Interviewer: The target is the bacterial molybdopterin synthase sulfur carrier subunit.

Target sequence: MLKVDLEVFGQLLPGIPRRQSLALESPMTVGEIASQLGLKPEEIGLISINGVQSELEDKVSTDCRLCFFPPVSGG

Starting antibody Fv, with VH and VL each numbered sequentially: VH: EVQLVQSGAEVKKPGESLKISCKGSGYFSTDQWIGWVRQMPGKGLEWMGMIFLALSVTRYSPSFQGQVTISADKSITTAYLQWSSLKASDTAMYYCARDPFKDDVILFDPWGQGTLVTVSS VL: DIVMTQTPLSSPVTLGQPASISCRSSQSILNSNGNNDLSWLQQRPGQPPRLLIYKASNRASGVPDRFSGSGAGTDFTLKISRVEAEDVGVYYCMQQLQDTATFGGGTKVEIK

This is the structural model for those sequences.
């Protein structure tokens, strides 16, 4: 089991807590995790794994801190 | 022990610019939020906004949006609060506080010692 | 924004007697994990704020057990079982259910 400390910032998913801990049975891509949460790729602006800017294709294979941020607001 | 060390007191005139700092010391991950809080003389605490150091993602209180700029230099684990043109009503104590992104807990701990900003003619 | 309302504004207390501070939110701050992410802060005269209580009832490290927090949803209480001289100061509740935070107006605890 992999422990992922998750932050979904900017109220991207109403009803999902800003912070939660996930347990993954096996490694997954960031995009697969987002899909399980109900986040669509177009709703995600920035991604961070352990403070490093990351992409949907990146694989989560160890315990980590994962953040999803909304796109930069243009107005 | 993690500490937040803020820049020293400032005495300024209206219309001047100012940038104050909040530096994390000890083991200080950039994978954390730093918040800024204003306390006007004799008044309570007001949340101004926060920044995620690693990516410089900011969120402002609606009351402070457009009034200040929050920024960071992650290479030195430092957050900044900046005014382009100070007003006398900006006279206040300014605190920073860390929100460690750990587990599912939202905390503001520790707090910096405060930076007193005095703006007067 | 979620408005946090504290009562009383001032709480003069005899040394060794209890103090009780109330905080009410304009909407529930219970998150979908089942946690009330309400914090209590202490600000002693001339000092920065200090975390006392997180998640409504958990004492922060180094906080004496005479401090206790309780409540859920919209109604929260901080109690000091026996007030000591060092407990003089202003106490704030705080929430950050979403990406903005708000503070209560503060309650001054003082020795009478």
């Amino acid at each position: 089991m992999l422990k992922v400390d998750l932050e979904v910032f900017g109220q991207l998913l109403p009803g999902i807590p800003r912070r939660q801990s996930l347990a993954l049975e096996s490694p997954m891509t960031v995009g697969e995790i987002a899909s399980q949460l109900g986040l669509k790729p177009e709703e995600i602006g920035l991604i961070s794994i352990n403070g490093v800017q990351s992409e949907l294709e990146d694989k989560v294979s160890t315990d980590c801190r994962l953040c999803f941020f909304p796109p930069v607001s243009g107005g | 022990e993690v500490q937040l060390v803020q820049s020293g007191a400032e005495v300024k005139k209206p219309g001047e610019s100012l940038k104050i700092s909040c530096k994390g010391s000890g083991y200080f991950s950039t994978d954390q939020w730093i918040g800024w809080v204003r306390q006007m003389p004799g008044k309570g605490l007001e949340w101004m906004g926060m920044i995620f150091l690693a990516l410089s993602v900011t969120r402002y209180s609606p009351s402070f949006q457009g009034q200040v700029t929050i920024s960071a230099d992650k290479s030195i684990t430092t957050a900044y609060l900046q005014w382009s043109s100070l007003k006398a009503s900006d006279t206040a104590m300014y605190y920073c506080a860390r929100d460690p992104f750990k587990d599912d807990v939202i905390l503001f701990d520790p707090w910096g010692q405060g930076t007193l900003v005095t703006v007067s003619s | 924004d979620i408005v946090m309302t504290q009562t009383p504004l001032s709480s003069p207390v005899t040394l060794g007697q209890p103090a009780s501070i109330s905080c009410r939110s304009s909407q529930s701050i219970l998150n979908s994990n089942g946690n009330n992410d309400l914090s209590w802060l202490q600000q002693r005269p001339g000092q920065p704020p200090r975390l006392l209580i997180y998640k409504a009832s958990n004492r922060a490290s180094g906080v004496p057990d005479r401090f206790s927090g309780s409540g859920a949803g919209t109604d929260f209480t901080l109690k000091i079982s026996r007030v000591e001289a060092e407990d003089v100061g202003v106490y704030y509740c705080m929430q950050q259910l979403q990406d903005t935070a708000t503070f209560g107006g503060g309650t001054k605890v003082e020795i009478k």

Designer: All structures and binding effects here are computed estimates, with no experimental test behind them.

Interviewer: How does VH F101Q alter the way the binder recognises the target?

Designer: Predicted recognition worsens. In CDR-H3, Phe101 lies against target Asp5, Leu6, Glu7, Arg19, Arg65 and Cys67, with a backbone hydrogen bond to Arg65. Glutamine keeps only the packing against Arg65, suggesting that this patch needs the ring's broad surface. Phenylalanine stays.

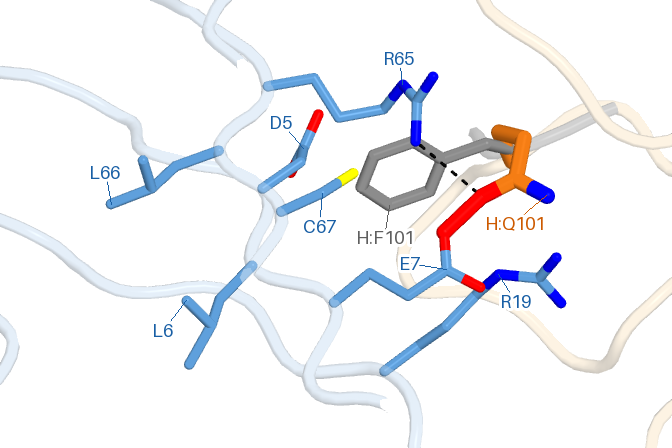
VH F101Q, with the old side chain gray, the new one orange, and target Asp5, Leu6, Glu7, Arg19, Arg65 and Cys67 among the blue residues. The close-ups each come from a single predicted structure, whose polar contacts are dashed; the text counts only contacts that most of the models share.

Interviewer: Where does the VH V105Y mutant stand relative to the running best?

Designer: About level in predicted binding, so it is not kept. Val105 in CDR-H3 makes a backbone hydrogen bond to target Arg19. Tyrosine only grazes that arginine, and VH Ile106 loses its contact there too, apparently at little cost.

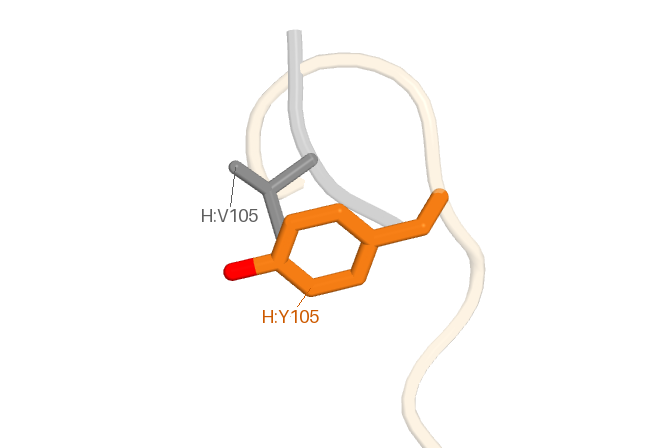
VH V105Y, with no target residue near enough to draw.

Interviewer: Would VH D31E be a gain or a loss for binding?

Designer: A predicted loss. Asp31 in CDR-H1 sits against target Asn50, Gly51 and Arg65, holding the arginine by a salt bridge and a backbone hydrogen bond. The mutant cannot be placed reliably. Glutamate preserves the charge, so its extra length may be the trouble.

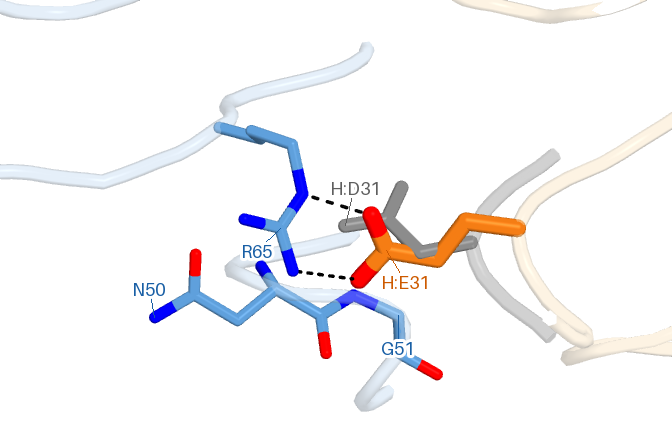
VH D31E beside target Asn50, Gly51 and Arg65.

Interviewer: How does VH A54K with VH R59N look for binding?

Designer: Very poor; predicted binding deteriorates sharply. In CDR-H2, Ala54 touches target Gly51, and Arg59 rests against target Phe9. Lysine might crowd the first site and asparagine fall short of the second, but the mutant's pose is uncertain and neither replacement is isolated.

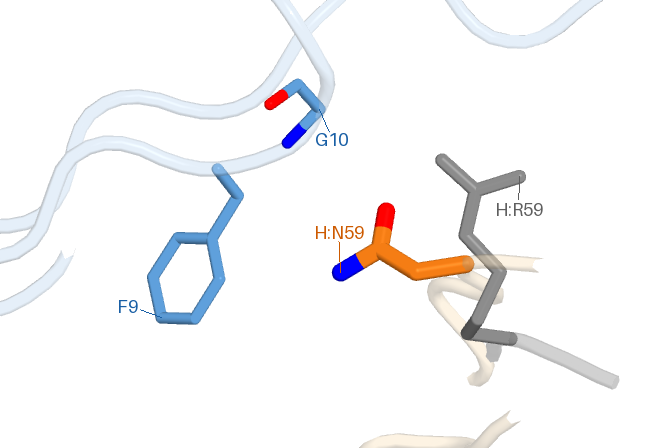
VH R59N near target Phe9 and Gly10.

Interviewer: Gain, loss or no change from VH L107I with VL T100I?

Designer: A predicted gain, making this the running best. Neither position, in CDR-H3 and CDR-L3 respectively, contacts the target steadily before or after, but VH Ile106 now reaches target Arg18. The isoleucines may adjust how the loops pack, though I cannot credit either individually.

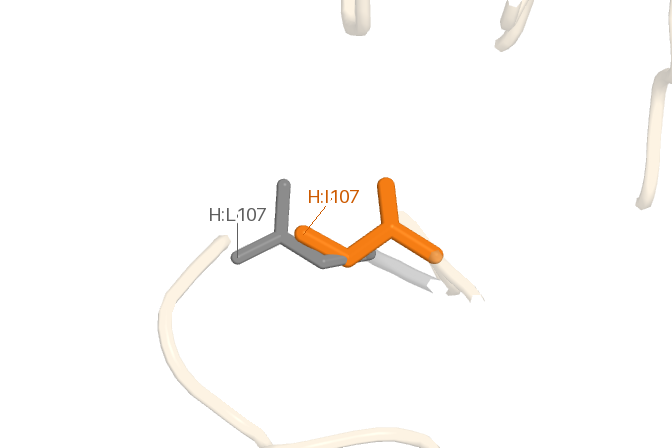
VH L107I, with no target residue within drawing range.

Interviewer: How does VL D37E alter recognition?

Designer: It worsens in the prediction, so aspartate stays. Neither side chain at this CDR-L1 position has a lasting target contact. VH Asp103 gains a hydrogen bond to target Ser21, but backbone hydrogen bonds disappear from VH Asp31 and Phe101 to target Arg65, and from VH Val105 to target Arg19. The longer side chain may disturb the VH loops indirectly.

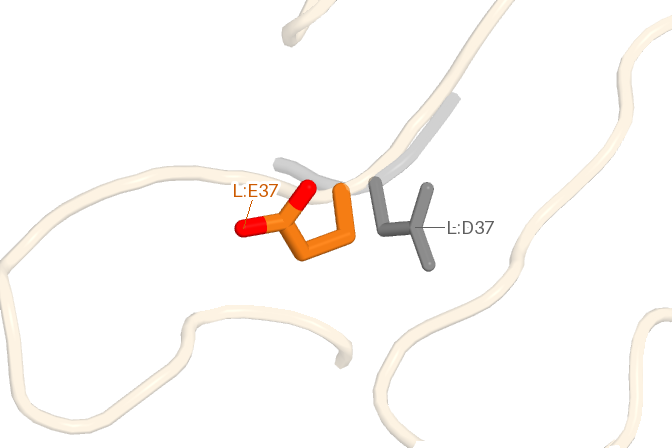
VL D37E, with no target residue close enough to show.

Interviewer: Where does VL A60D stand against the running best?

Designer: Ahead in predicted binding, so it is carried forward with the two isoleucines. Neither alanine nor aspartate at this CDR-L2 position engages the target consistently, and the contacts do not explain the improvement.

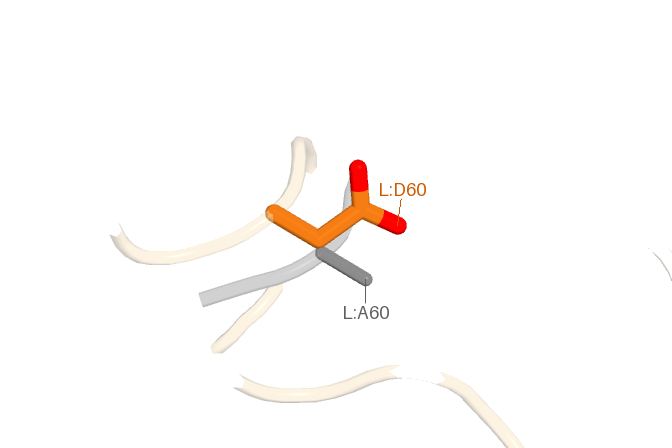
VL A60D, too far from the target for any of its residues to appear.

Interviewer: Would VL L30K be a gain or a loss?

Designer: A computed loss. This CDR-L1 position has no steady hold on the target either way. VH Asp104 picks up target Arg19, but VH Asp99 loses its salt bridge to target Arg18, while VH Phe52 and Phe101 let go of target Cys67 and Leu6, respectively. Leucine may help support the surrounding loops.

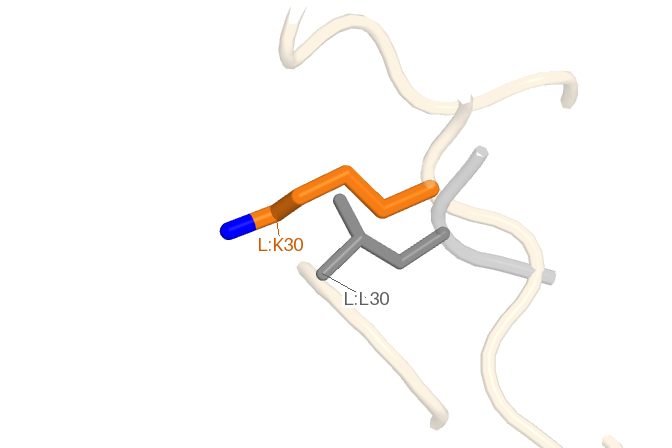
VL L30K, with no target residue nearby to draw.

Interviewer: How does VL L30K look together with VL L97V?

Designer: Unremarkable, with predicted binding about unchanged, and the pair is not kept. Lys30 still makes no steady contact, and valine in CDR-L3 brushes target Arg18 as leucine does. However, VL Gln96 gains a backbone hydrogen bond to that arginine. Since L30K alone does worse, L97V seems to compensate, possibly through this bond.

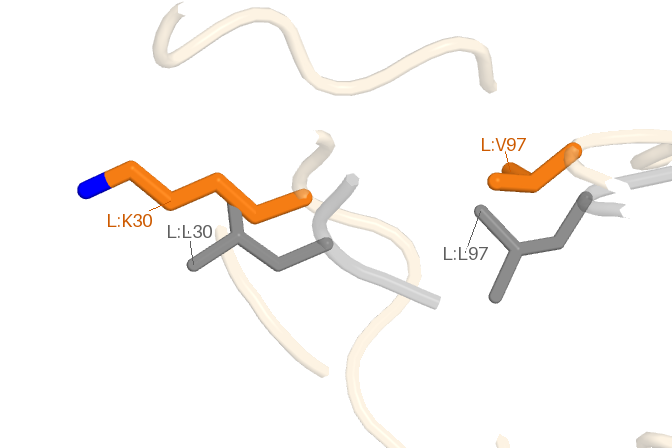
VL L97V and VL L30K, with no target residue close enough to appear.

Interviewer: Gain, loss or no change from VH I106Q with VL Q98H?

Designer: A large predicted loss. VH position 106 trades packing against target Arg19 for a hydrogen bond to target Arg18. In CDR-L3, histidine keeps the contact with target Gln11 and adds a hydrogen bond there, but drops the backbone bond to Arg18. The VH Asp99 salt bridge to Arg18 also goes, as does packing of VH Trp33 and Phe52 against target Glu7 and Cys67. The new hydrogen bonds apparently cannot repay those losses.

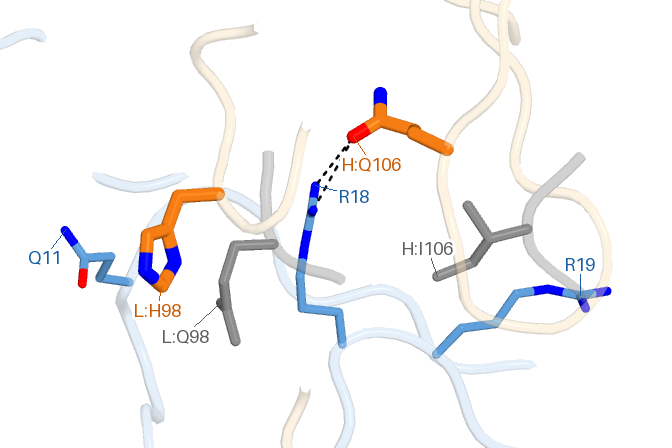
VL Q98H and VH I106Q with target Gln11, Arg18 and Arg19.

Interviewer: How do VH W33E and VL N33I together alter recognition?

Designer: Modelled recognition becomes far worse. Trp33 in CDR-H1 covers target Glu7, Phe9 and Phe69 and hydrogen-bonds to Glu7. Glutamate retains only Phe9, and contacts shift elsewhere, with VH Met50 losing that same ring. In CDR-L1, both asparagine and isoleucine touch target Pro17. I suspect the missing aromatic surface and an acid near Glu7, though the pairing prevents firm blame.

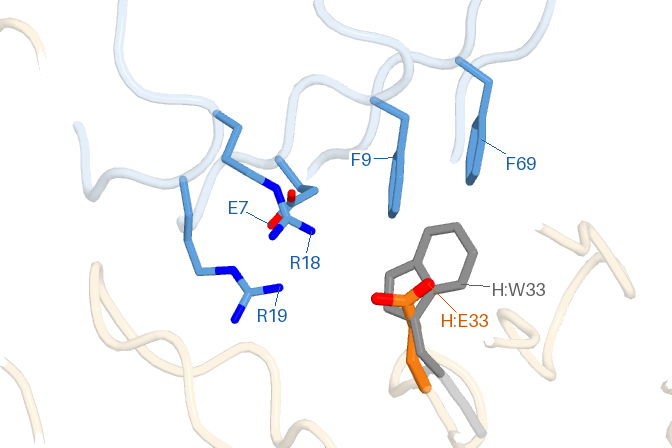
VH W33E among target Glu7, Phe9, Arg18, Arg19 and Phe69.

Interviewer: Where does the mutant with VH L55F and VL Q98T stand?

Designer: Far behind the running best in predicted binding. Leu55 in CDR-H2 meets target Leu46, Gln53 and Phe69; phenylalanine keeps these and adds Ser48. Threonine only skims target Gln11 and Arg18, giving up the packing and backbone hydrogen bond of VL Gln98. That loss, an awkward fit of the larger ring, or both could be responsible.

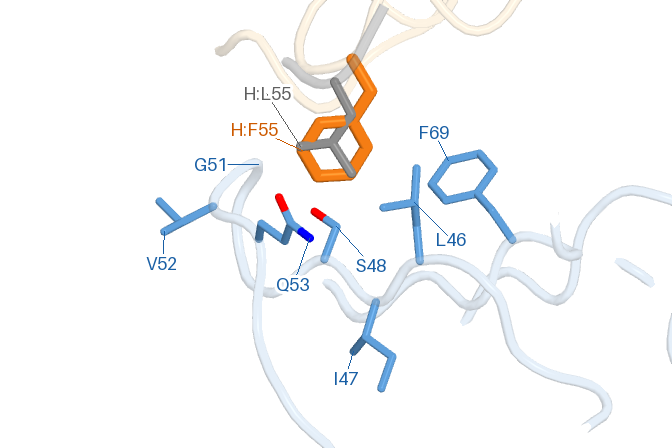
VH L55F with target Leu46, Ser48, Gln53, Phe69 and their neighbours.

Interviewer: Would VH P100N with VH D104E be a gain or a loss?

Designer: Neither, by prediction, so the running best stands. In CDR-H3, Pro100's backbone hydrogen bond to target Arg65 gives way to a faint contact with target Arg19, and position 104 leaves target Gln20. VH Phe101 picks up Gln20 but loses target Asp5, and VH Asp99 loses its salt bridge to Arg19. The contacts do not show why this costs so little.

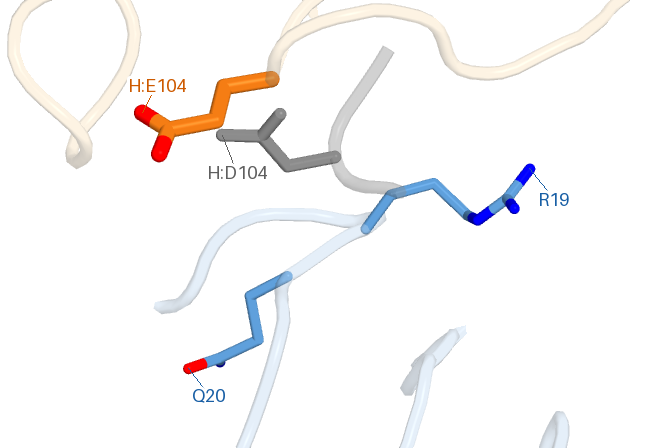
VH D104E near target Arg19 and Gln20.

Interviewer: How does VH D31F with VH D104E look?

Designer: Very poor; expected binding falls steeply, and no dependable pose emerges. Phenylalanine cannot reproduce Asp31's salt bridge to target Arg65, and Asp104's contact with target Gln20 may go too. Because D104E is tolerated alongside P100N, D31F is the likelier cause.

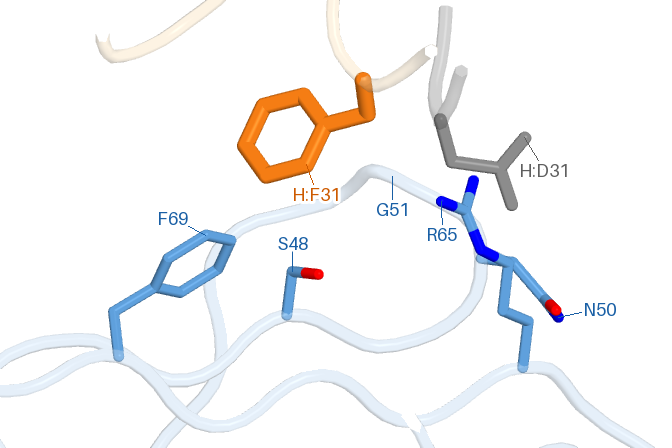
VH D31F beside target Ser48, Asn50, Gly51, Arg65 and Phe69.

Interviewer: Gain, loss or no change from VH D31F with VH D99M?

Designer: A large computed loss. Asp31 pairs with target Arg65, and Asp99 in CDR-H3 with target Arg18 and Arg19. The mutant's placement is unreliable, but both replacements are uncharged, which plausibly leaves those arginines without partners.

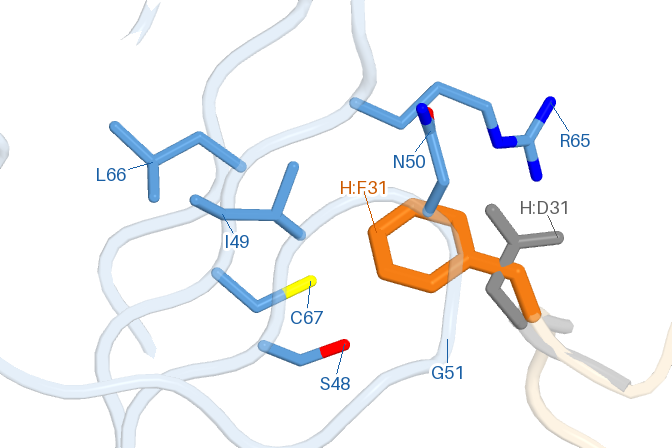
VH D31F, with the mutant laid onto the earlier design's pose, near target Ser48, Asn50, Gly51, Arg65 and Cys67.

Interviewer: Which design is best overall?

Designer: The one carrying VH L107I, VL T100I and VL A60D. Its predicted binding is far better than the starting design's, with moderate confidence in the modelled interface.

Final sequence: VH: EVQLVQSGAEVKKPGESLKISCKGSGYFSTDQWIGWVRQMPGKGLEWMGMIFLALSVTRYSPSFQGQVTISADKSITTAYLQWSSLKASDTAMYYCARDPFKDDVIIFDPWGQGTLVTVSS VL: DIVMTQTPLSSPVTLGQPASISCRSSQSILNSNGNNDLSWLQQRPGQPPRLLIYKASNRDSGVPDRFSGSGAGTDFTLKISRVEAEDVGVYYCMQQLQDIATFGGGTKVEIK

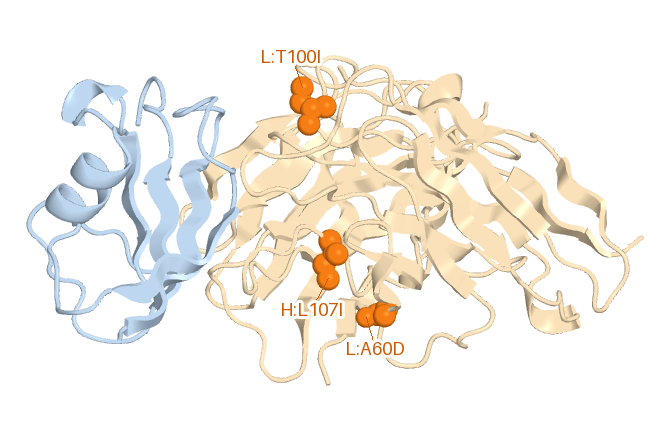
The final complex, with the target pale blue, the binder pale orange and side chains that differ from the start as orange spheres.

Interviewer: What does this target want from a binder?

Designer: The predictions favor aromatic rings against its strands and short acids facing its arginines. Single replacements support VH Phe101 on the patch running from target Asp5 to Glu7, and VH Asp31 at target Arg65. Paired replacements point less firmly to VH Trp33 over target Glu7, Phe9 and Phe69, VH Asp99 at target Arg18 and Arg19, and VL Gln98 at target Gln11 and Arg18. They also favor keeping small Ala54, aliphatic Leu55 and Ile106, and long Arg59 in VH.

Avoid trading those rings for polar side chains, removing those charges, or assuming glutamate can stand in for aspartate. The predicted gains come from leaving the main contact residues in place and changing positions without steady target contact: isoleucines at VH 107 and VL 100 together, and aspartate at VL 60.